Side-chain replacements in a minibinder against a bacterial phosphotyrosine phosphatase domain

The target is a bacterial phosphotyrosine protein phosphatase I domain-containing protein: MHEDVRDAVACLLKPFLTRKTILFVCRENACRSQMAAAFTQYLAGDKIEALSSGSEPADKINPDMAKAMQEKGIDMAFRKTRSLNQAVSESQPDIIVTMGCSEECPVIPGAQIQDWDLPDPAGKSMEFMRNVRDGIENRVKGLINNISN

The starting design is a three-helix binder of 66 residues: DPDVIKNLKKILKLYKKVVEEYPFMEKDFEEIEKLFKAFRKNPKDKKARKEVIKAIIRFMDLYFPQ

The predicted pose of the binder on its target:
């Protein structure tokens, strides 16, 4: 429906903005990869195009994850899950970060692959979700720092 | 860059048209306007430029996801 707006904005930014593309992958795209992409866009969206996907995508994002992200001032309401196959067909990632699904990630020519050993917070307490959220935020900050140098 | 302010104005104009149809976006758009105004006052401030561009991208990713 508003595909024209996204394309127009991207076109208008292109002369001033060159971004590395990072694809974050977890199993369901309901928690970990969503949080990683959101933190990356929030902190460094002018330098990084952050995408996310799931090797076995859930129907929707996890509500407890969305609540934990709202505590950090990041609105997840319009985010949707998507498959890894869809994400790789629609993008050319420079870096792929897996979180508990590295064996399911296809080899992408030219892409660097990293694995973050982070537990799946789905179905756990809110405190567990917050701990995983904070761990992802810290790893995202490290990743951004390495790319900015 | 000579065209940054011109292109950012065009983006804000596009966003304003969308916000007129969807008033729940207005608060997020007002933040972009505030950051753009700060950037225009000091166009050499790289941090101010970064902040308005980041806010524009956050708006795009929030309301027009891939």
């Amino acid at each position: 429906m508003h595909e024209d707006v996204r394309d127009a904005v991207a076109c208008l930014l292109k002369p001033f903005l060159t971004r590395k593309t990072i694809l974050f992958v977890c199993r369901e795209n309901a928690c970990r990869s969503q949080m990683a992409a959101a933190f990356t866009q929030y902190l460094a969206g002018d330098k990084i195009e952050a995408l996310s996907s799931g090797s076995e995508p859930a129907d929707k994002i996890n509500p407890d994850m969305a609540k934990a992200m709202q505590e950090k001032g990041i609105d997840m309401a319009f985010r949707k899950t998507r498959s890894l196959n869809q994400a790789v067909s629609e993008s050319q990632p420079d870096i792929i970060v897996t979180m508990g699904c590295s064996e399911e990630c296809p080899v992408i020519p030219g892409a660097q692959i990293q694995d973050w050993d982070l537990p799946d917070p789905a179905g756990k307490s809110m405190e567990f979700m917050r701990n995983v959220r904070d761990g992802i935020e810290n790893r995202v900050k490290g990743l951004i720092n390495n790319i900015s140098n | 860059d000579p065209d940054v302010i011109k292109n950012l104005k065009k983006i804000l104009k596009l966003y304003k048209k969308v916000v007129e149809e969807y008033p729940f976006m207005e608060k997020d758009f007002e933040e972009i306007e505030k950051l753009f105004k700060a950037f225009r006052k000091n166009p050499k401030d790289k941090k101010a430029r970064k902040e308005v561009i980041k806010a524009i991208i956050r708006f795009m990713d929030l309301y027009f996801p891939q």

The site combines a hydrophobic strip on the target, made of Val5, Val9, Leu12, Leu13, Phe16 and Leu17, with a more polar region around Arg6, Gln41 and Asp46, and a loop bearing Asp75 and Phe78. The binder's first helix follows the strip, while its third helix and short tail cover the polar region and reach the loop. All structures and binding effects here are computed, not measured, and may be mistaken.

The first variant, K54Q in the third helix, is predicted to be harmless. The binder's lysine hydrogen bonds to the backbone of target Leu43 and lies against Asp46, whereas glutamine leaves Leu43 and bonds to Asp46. One polar contact seems to substitute for another, and the starting design stays.

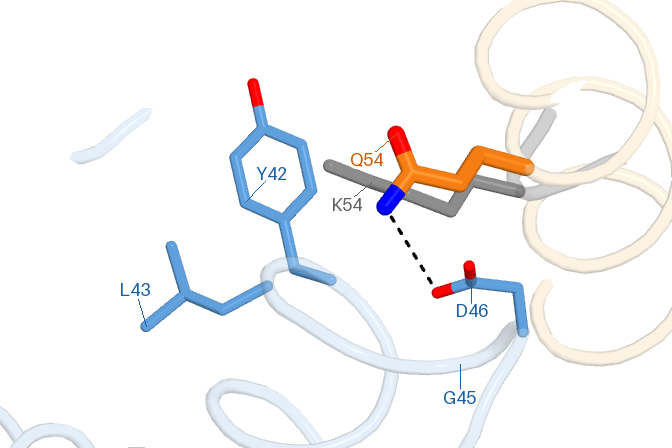
K54Q beside target Leu43 and Asp46, with the old side chain gray, the new one orange and target residues blue. Here and below, any dashes link polar atoms that lie close in one sampled model; the discussion ignores those that don't recur across predictions.

V4P with L62Q also comes out about level by the score. Proline, near the start of the first helix, keeps valine's contact with target Phe16. Gln62 gives up leucine's contact with target Phe78 but hydrogen bonds to Asp75, plausibly an even trade. Neither replacement is kept.

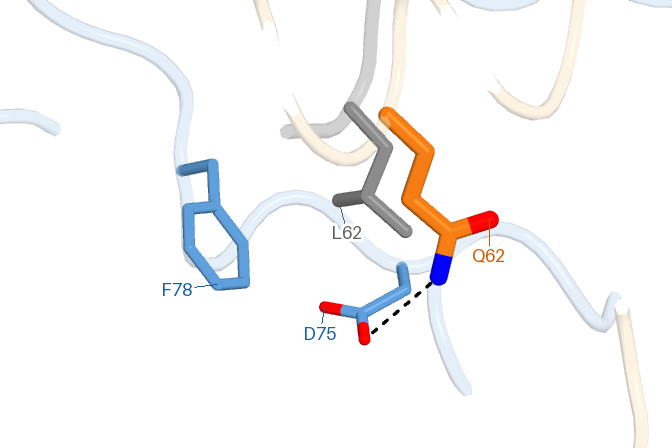
L62Q with target Asp75 and Phe78.

The pair V18I and A48L is superior by the score. In the first helix, isoleucine meets target Val5 as valine did, with an extra carbon to offer that hydrophobic surface. Position 48, in the third helix, stays off the interface. The backbone of binder Phe64 and Pro65 also gains hydrogen bonds to target His2. Either replacement could be responsible, and both enter the best design so far.

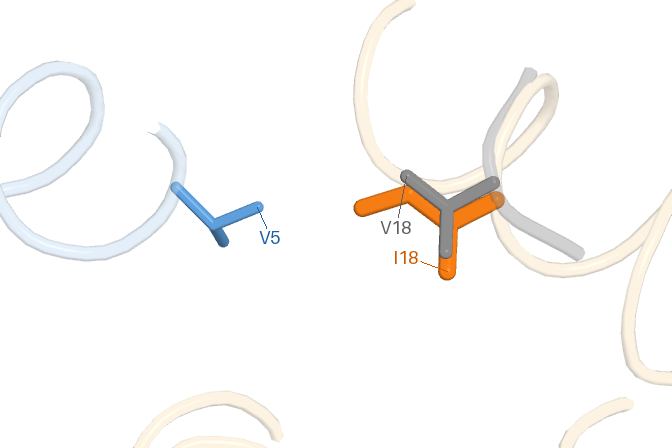
V18I next to target Val5.

I32V in the second helix and E51K in the third are together predicted to be helpful. Neither position makes lasting contact with the target, before or after. Elsewhere, binder Tyr22, Phe64 and Gln66 gain contacts with target His2, Arg6 and Arg82 respectively, while the new backbone bonds to His2 disappear. Any effect is presumably indirect, and the contacts do not explain it. Both are carried forward.

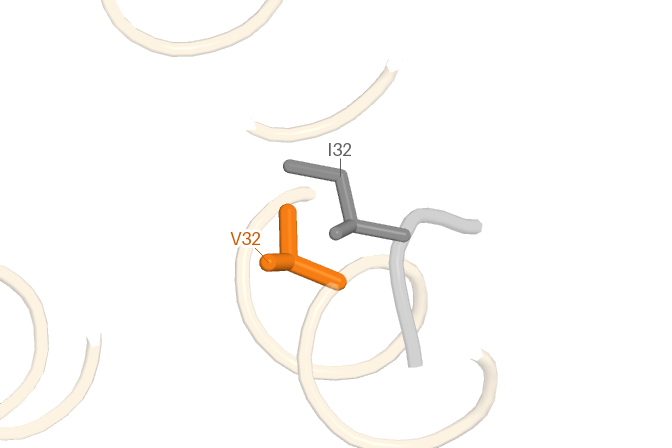
I32V, with no target residue near enough to draw.

Q66T, at the binder's C-terminus, is predicted to be harmful. Glutamine lies against target Leu51 and Arg82, and threonine keeps Leu51 but exchanges Arg82 for Arg6. Binder Tyr22 also loses target His2. The shorter, branched side chain may lack the reach this position needs.

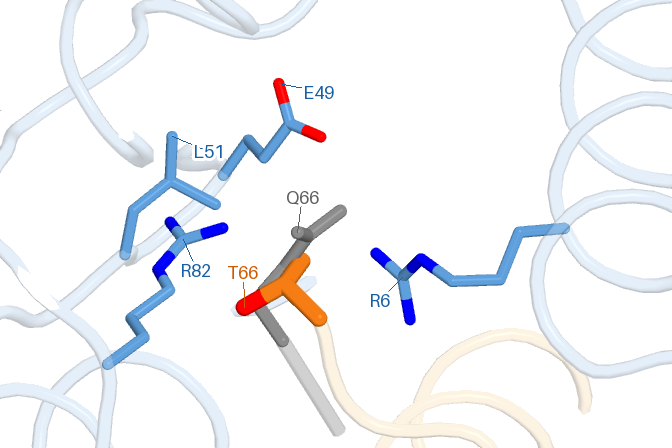
Q66T among target Arg6, Glu49, Leu51 and Arg82.

Combining K41N with Q66N gives a variant that is inferior by the score. Position 41, in the second helix, is off the interface with either residue. Asn66 hydrogen bonds to the backbone of target Ala50 and keeps Leu51, but loses Arg82. An amide one carbon shorter may not stand in for glutamine, though K41N could contribute.

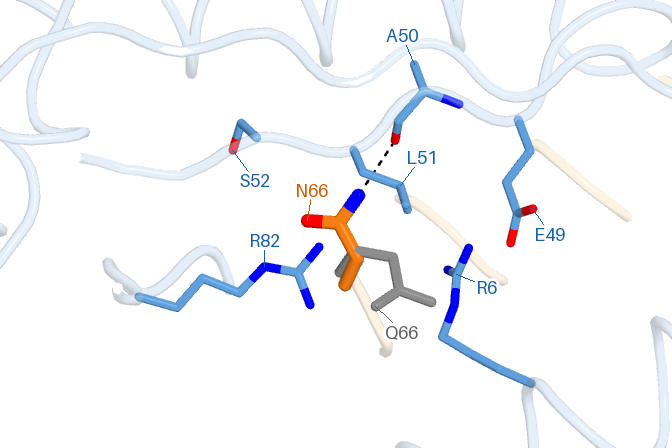
Q66N near target Ala50, Leu51 and Arg82.

With V4P as its partner, Q66N is again inferior. Pro4 holds valine's contact with target Phe16, although neighboring binder Asp3 loses its own. Asn66 now only brushes the target, including Leu51 and Arg82, which glutamine contacted. The shortened side chain is the common suspect in these two variants, but neither isolates it.

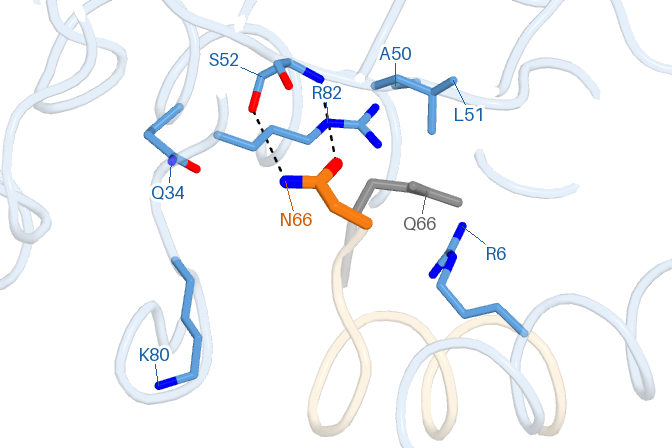
Q66N with target Arg6, Leu51, Lys80 and Arg82.

I57S, in the third helix, is predicted to be very harmful. Isoleucine sits against target Leu13, Leu17, Gly45 and Asp46, where the hydrophobic strip meets the polar region. With serine, the binder cannot be placed reliably, so there are no new contacts to read. A small hydroxyl side chain probably leaves this central, largely nonpolar space unfilled.

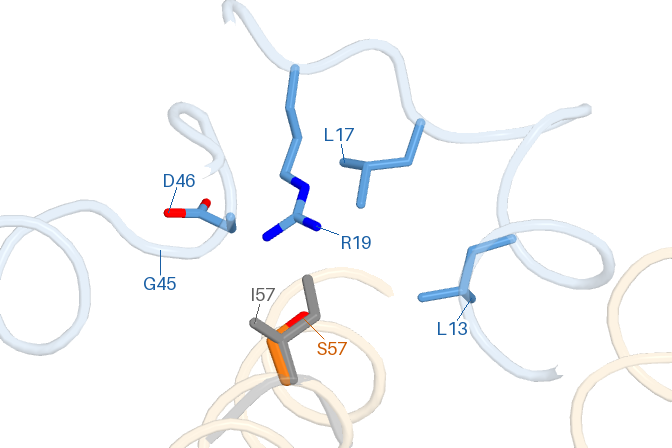
I57S, laid onto the earlier design's pose, with target Leu13, Leu17, Gly45 and Asp46.

K10I, in the first helix, is superior by the score. Both side chains rest on target Leu12, but isoleucine offers it a wholly nonpolar surface in place of a flexible, charged chain, the likely reason for the gain. Farther along the helix, binder Ile18 now touches target His2 and binder Glu21 hydrogen bonds to it. This becomes the best design so far.

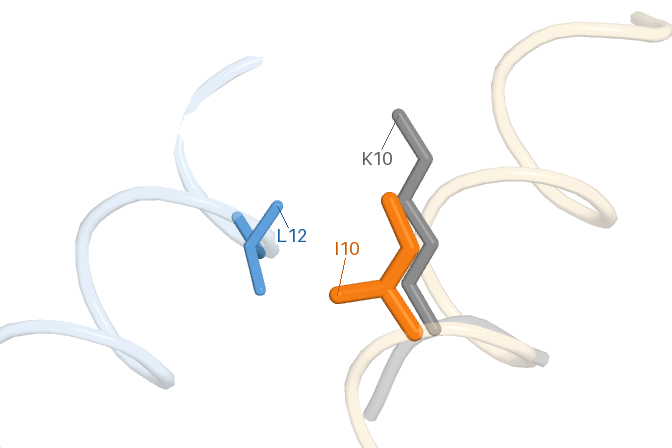
K10I against target Leu12.

L62V together with F64Y is predicted to be harmful. Valine keeps leucine's contact with target Asp75. Tyrosine, in the tail, preserves phenylalanine's contacts with target His2 and Val5 and its backbone bond to Arg6, and also leans on Arg6. However, binder Ile18 and Glu21 both lose target His2, which may outweigh the hydrogen bonds gained along the third helix.

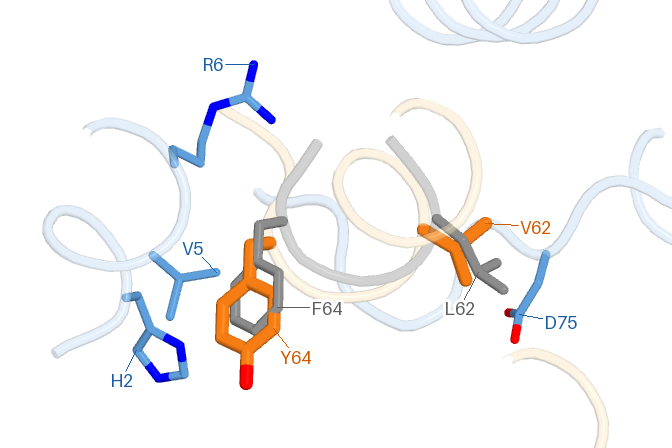
F64Y and L62V with target His2, Val5, Arg6 and Asp75.

The variant carrying V4A and K50Y is inferior by the score. Alanine still reaches target Phe16, with less hydrophobic surface than valine. In the third helix, tyrosine hydrogen bonds to target Asp46, which lysine only grazed. That bond apparently does not make up for losses elsewhere: binder Ile53 leaves target Leu17, and binder Ile18 and Glu21 leave His2.

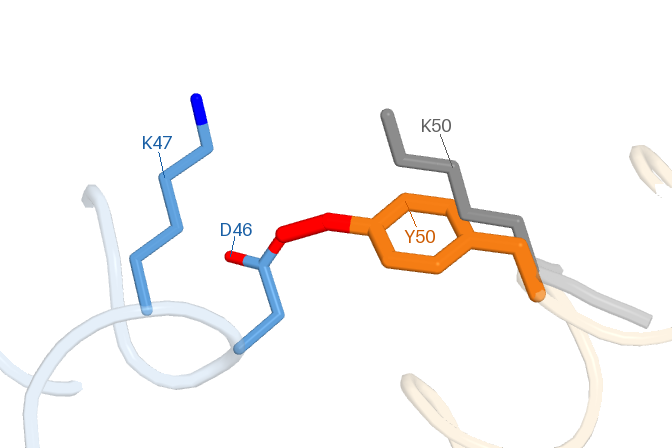
K50Y beside target Asp46 and Lys47.

For L62T with F64L, the prediction is strongly harmful. Thr62 still meets target Asp75, and Leu64 retains the contacts with target His2 and Val5 and the backbone bond to Arg6. Such similar contacts do not explain so large a drop. Smaller side chains may fill these places less well, but their effects cannot be separated.

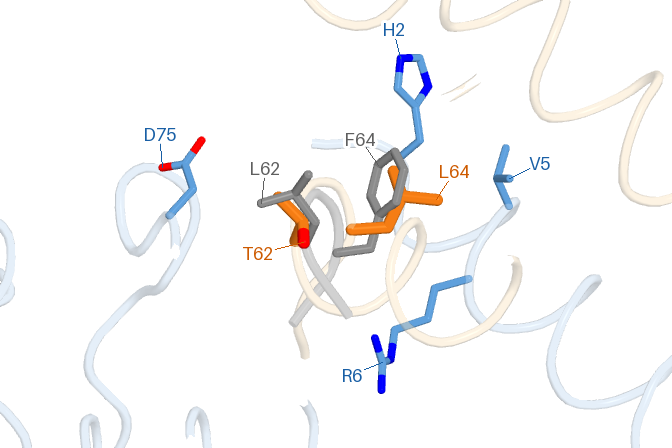
F64L and L62T with target His2, Val5, Arg6 and Asp75.

I53L plus L62M is far inferior by the score. Ile53, in the third helix, contacts target Leu13 and Leu17, whereas leucine just skims Leu13. Methionine likewise loosens the contact that Leu62 had with target Asp75. Both replacements remain hydrophobic, which suggests that shape matters as well as greasiness.

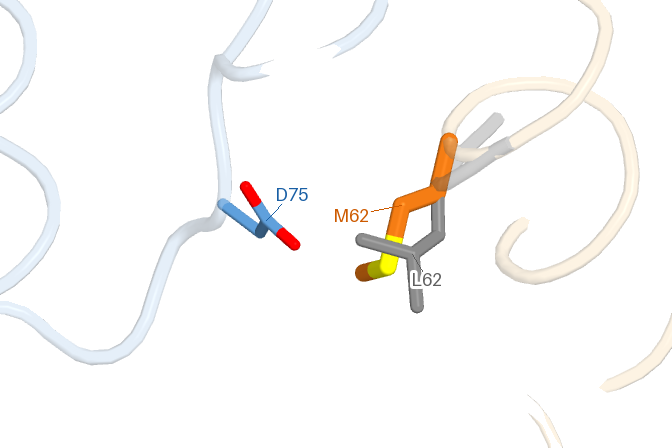
L62M near target Asp75.

E21D and Q66L are jointly predicted to be very harmful. At the end of the first helix, the shorter aspartate loses glutamate's hydrogen bond to target His2. Gln66, which in the best design so far bonds to the backbone of target Lys80, gives way to a leucine lying against target Arg6, Glu49 and Leu51. Leucine's side chain cannot hydrogen bond, and either lost bond could matter.

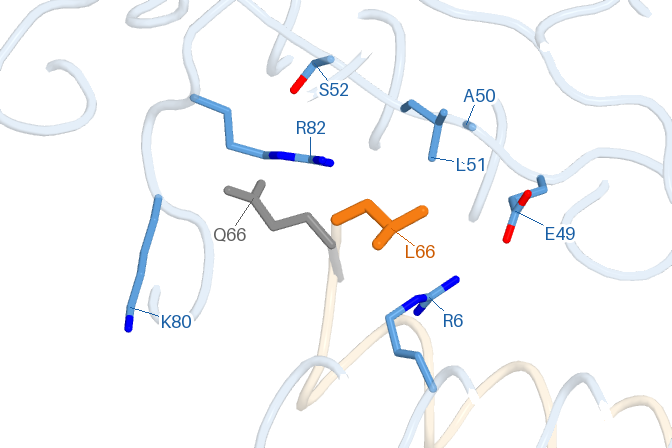
Q66L among target Arg6, Glu49, Leu51 and Lys80.

Swapping basic residues in the third helix, R49K and K54R, is far inferior by the score. Position 49 hardly reaches target Phe16 with either residue. Arg54 turns lysine's contact with target Asp46 into a salt bridge, but it and binder Lys50 now sit near the positive target Lys47. Repulsion there, along with binder Ile18 and Glu21 losing target His2, may account for the result.

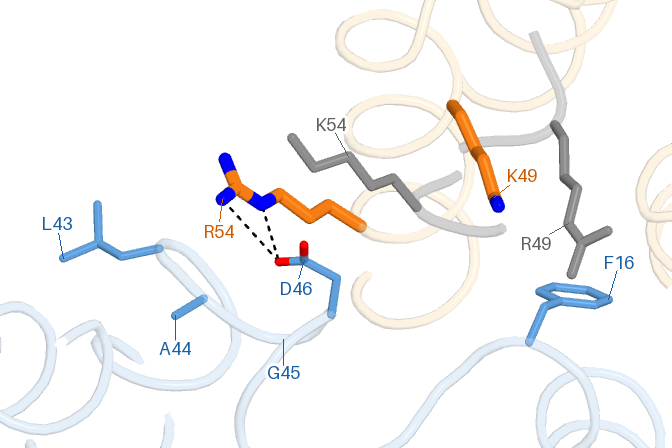
K54R and R49K with target Phe16, Leu43 and Asp46.

R58Q with P65Y is also predicted to be strongly harmful. In the third helix, glutamine keeps arginine's hydrogen bond to the backbone of target Tyr42 but no longer lies along that residue. Pro65 fits against target Phe78 and Arg79 and makes a backbone bond to Gln41, while tyrosine makes only glancing contacts. Proline's compact, rigid ring may help seat the tail, although the blame could be shared.

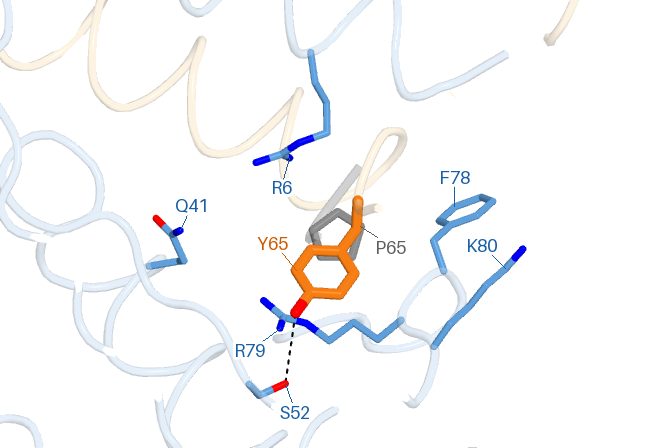
P65Y near target Gln41, Phe78 and Arg79.

The combination of I57Q and L62N is far inferior by the score. Isoleucine contacted target Leu13, Gly45 and Asp46, and leucine contacted Asp75, but with the two amides no trustworthy arrangement of the complex emerges. As with serine, a polar residue at binder position 57 seems unsuitable, though L62N may add to the damage.

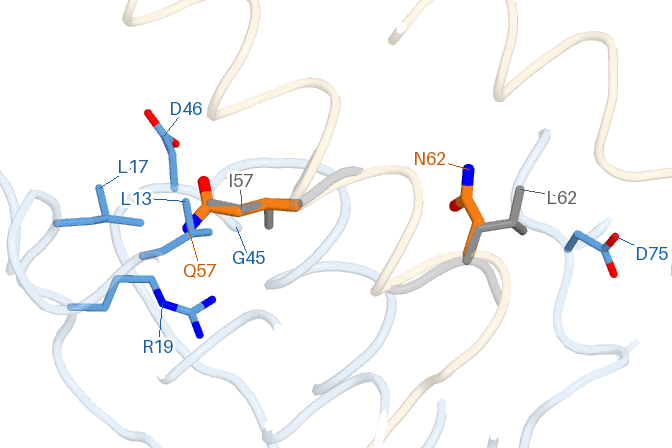
I57Q and L62N, laid onto the earlier design's pose, with target Leu13, Leu17, Asp46 and Asp75.

The best design overall carries K10I, V18I, I32V, A48L and E51K. It is far superior to the start by the score, and its interface is predicted with confidence: DPDVIKNLKIILKLYKKIVEEYPFMEKDFEEVEKLFKAFRKNPKDKKLRKKVIKAIIRFMDLYFPQ

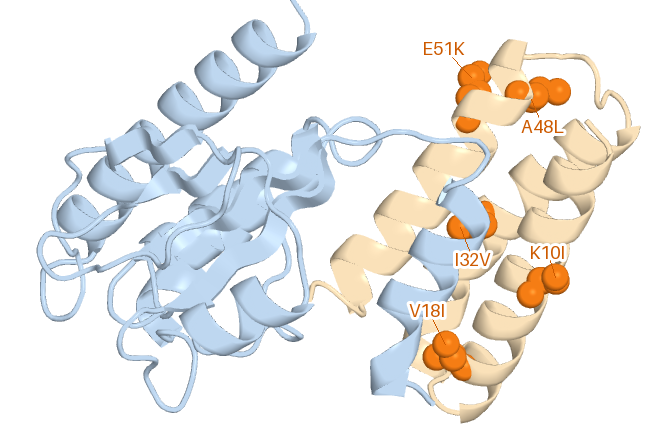
The final complex, with the target pale blue, the binder pale orange and side chains that differ from the start as orange spheres.

For this target, the predictions favor well-fitted nonpolar side chains along the hydrophobic strip. Binder Ile57 against target Leu13 and Ile10 against Leu12 have the clearest support, since each position is tested alone. Binder Ile11, Ile18, Ile53 and Met60 complete that surface. Around it, the favored design bridges binder Asp61 to target Arg6, lays binder Arg58 along target Tyr42, and gives binder Glu21 the length to reach target His2. It keeps Leu62 and a tail of Phe64, Pro65 and Gln66, ending in a long, polar side chain. Binder position 54 accepts lysine or glutamine beside target Asp46.

The predictions argue against a polar residue at binder position 57, a shorter one at 66 and, more tentatively, positive charge crowding target Lys47. They also discourage choosing a replacement just for a new hydrogen bond or salt bridge, since several variants gain one and still fare worse.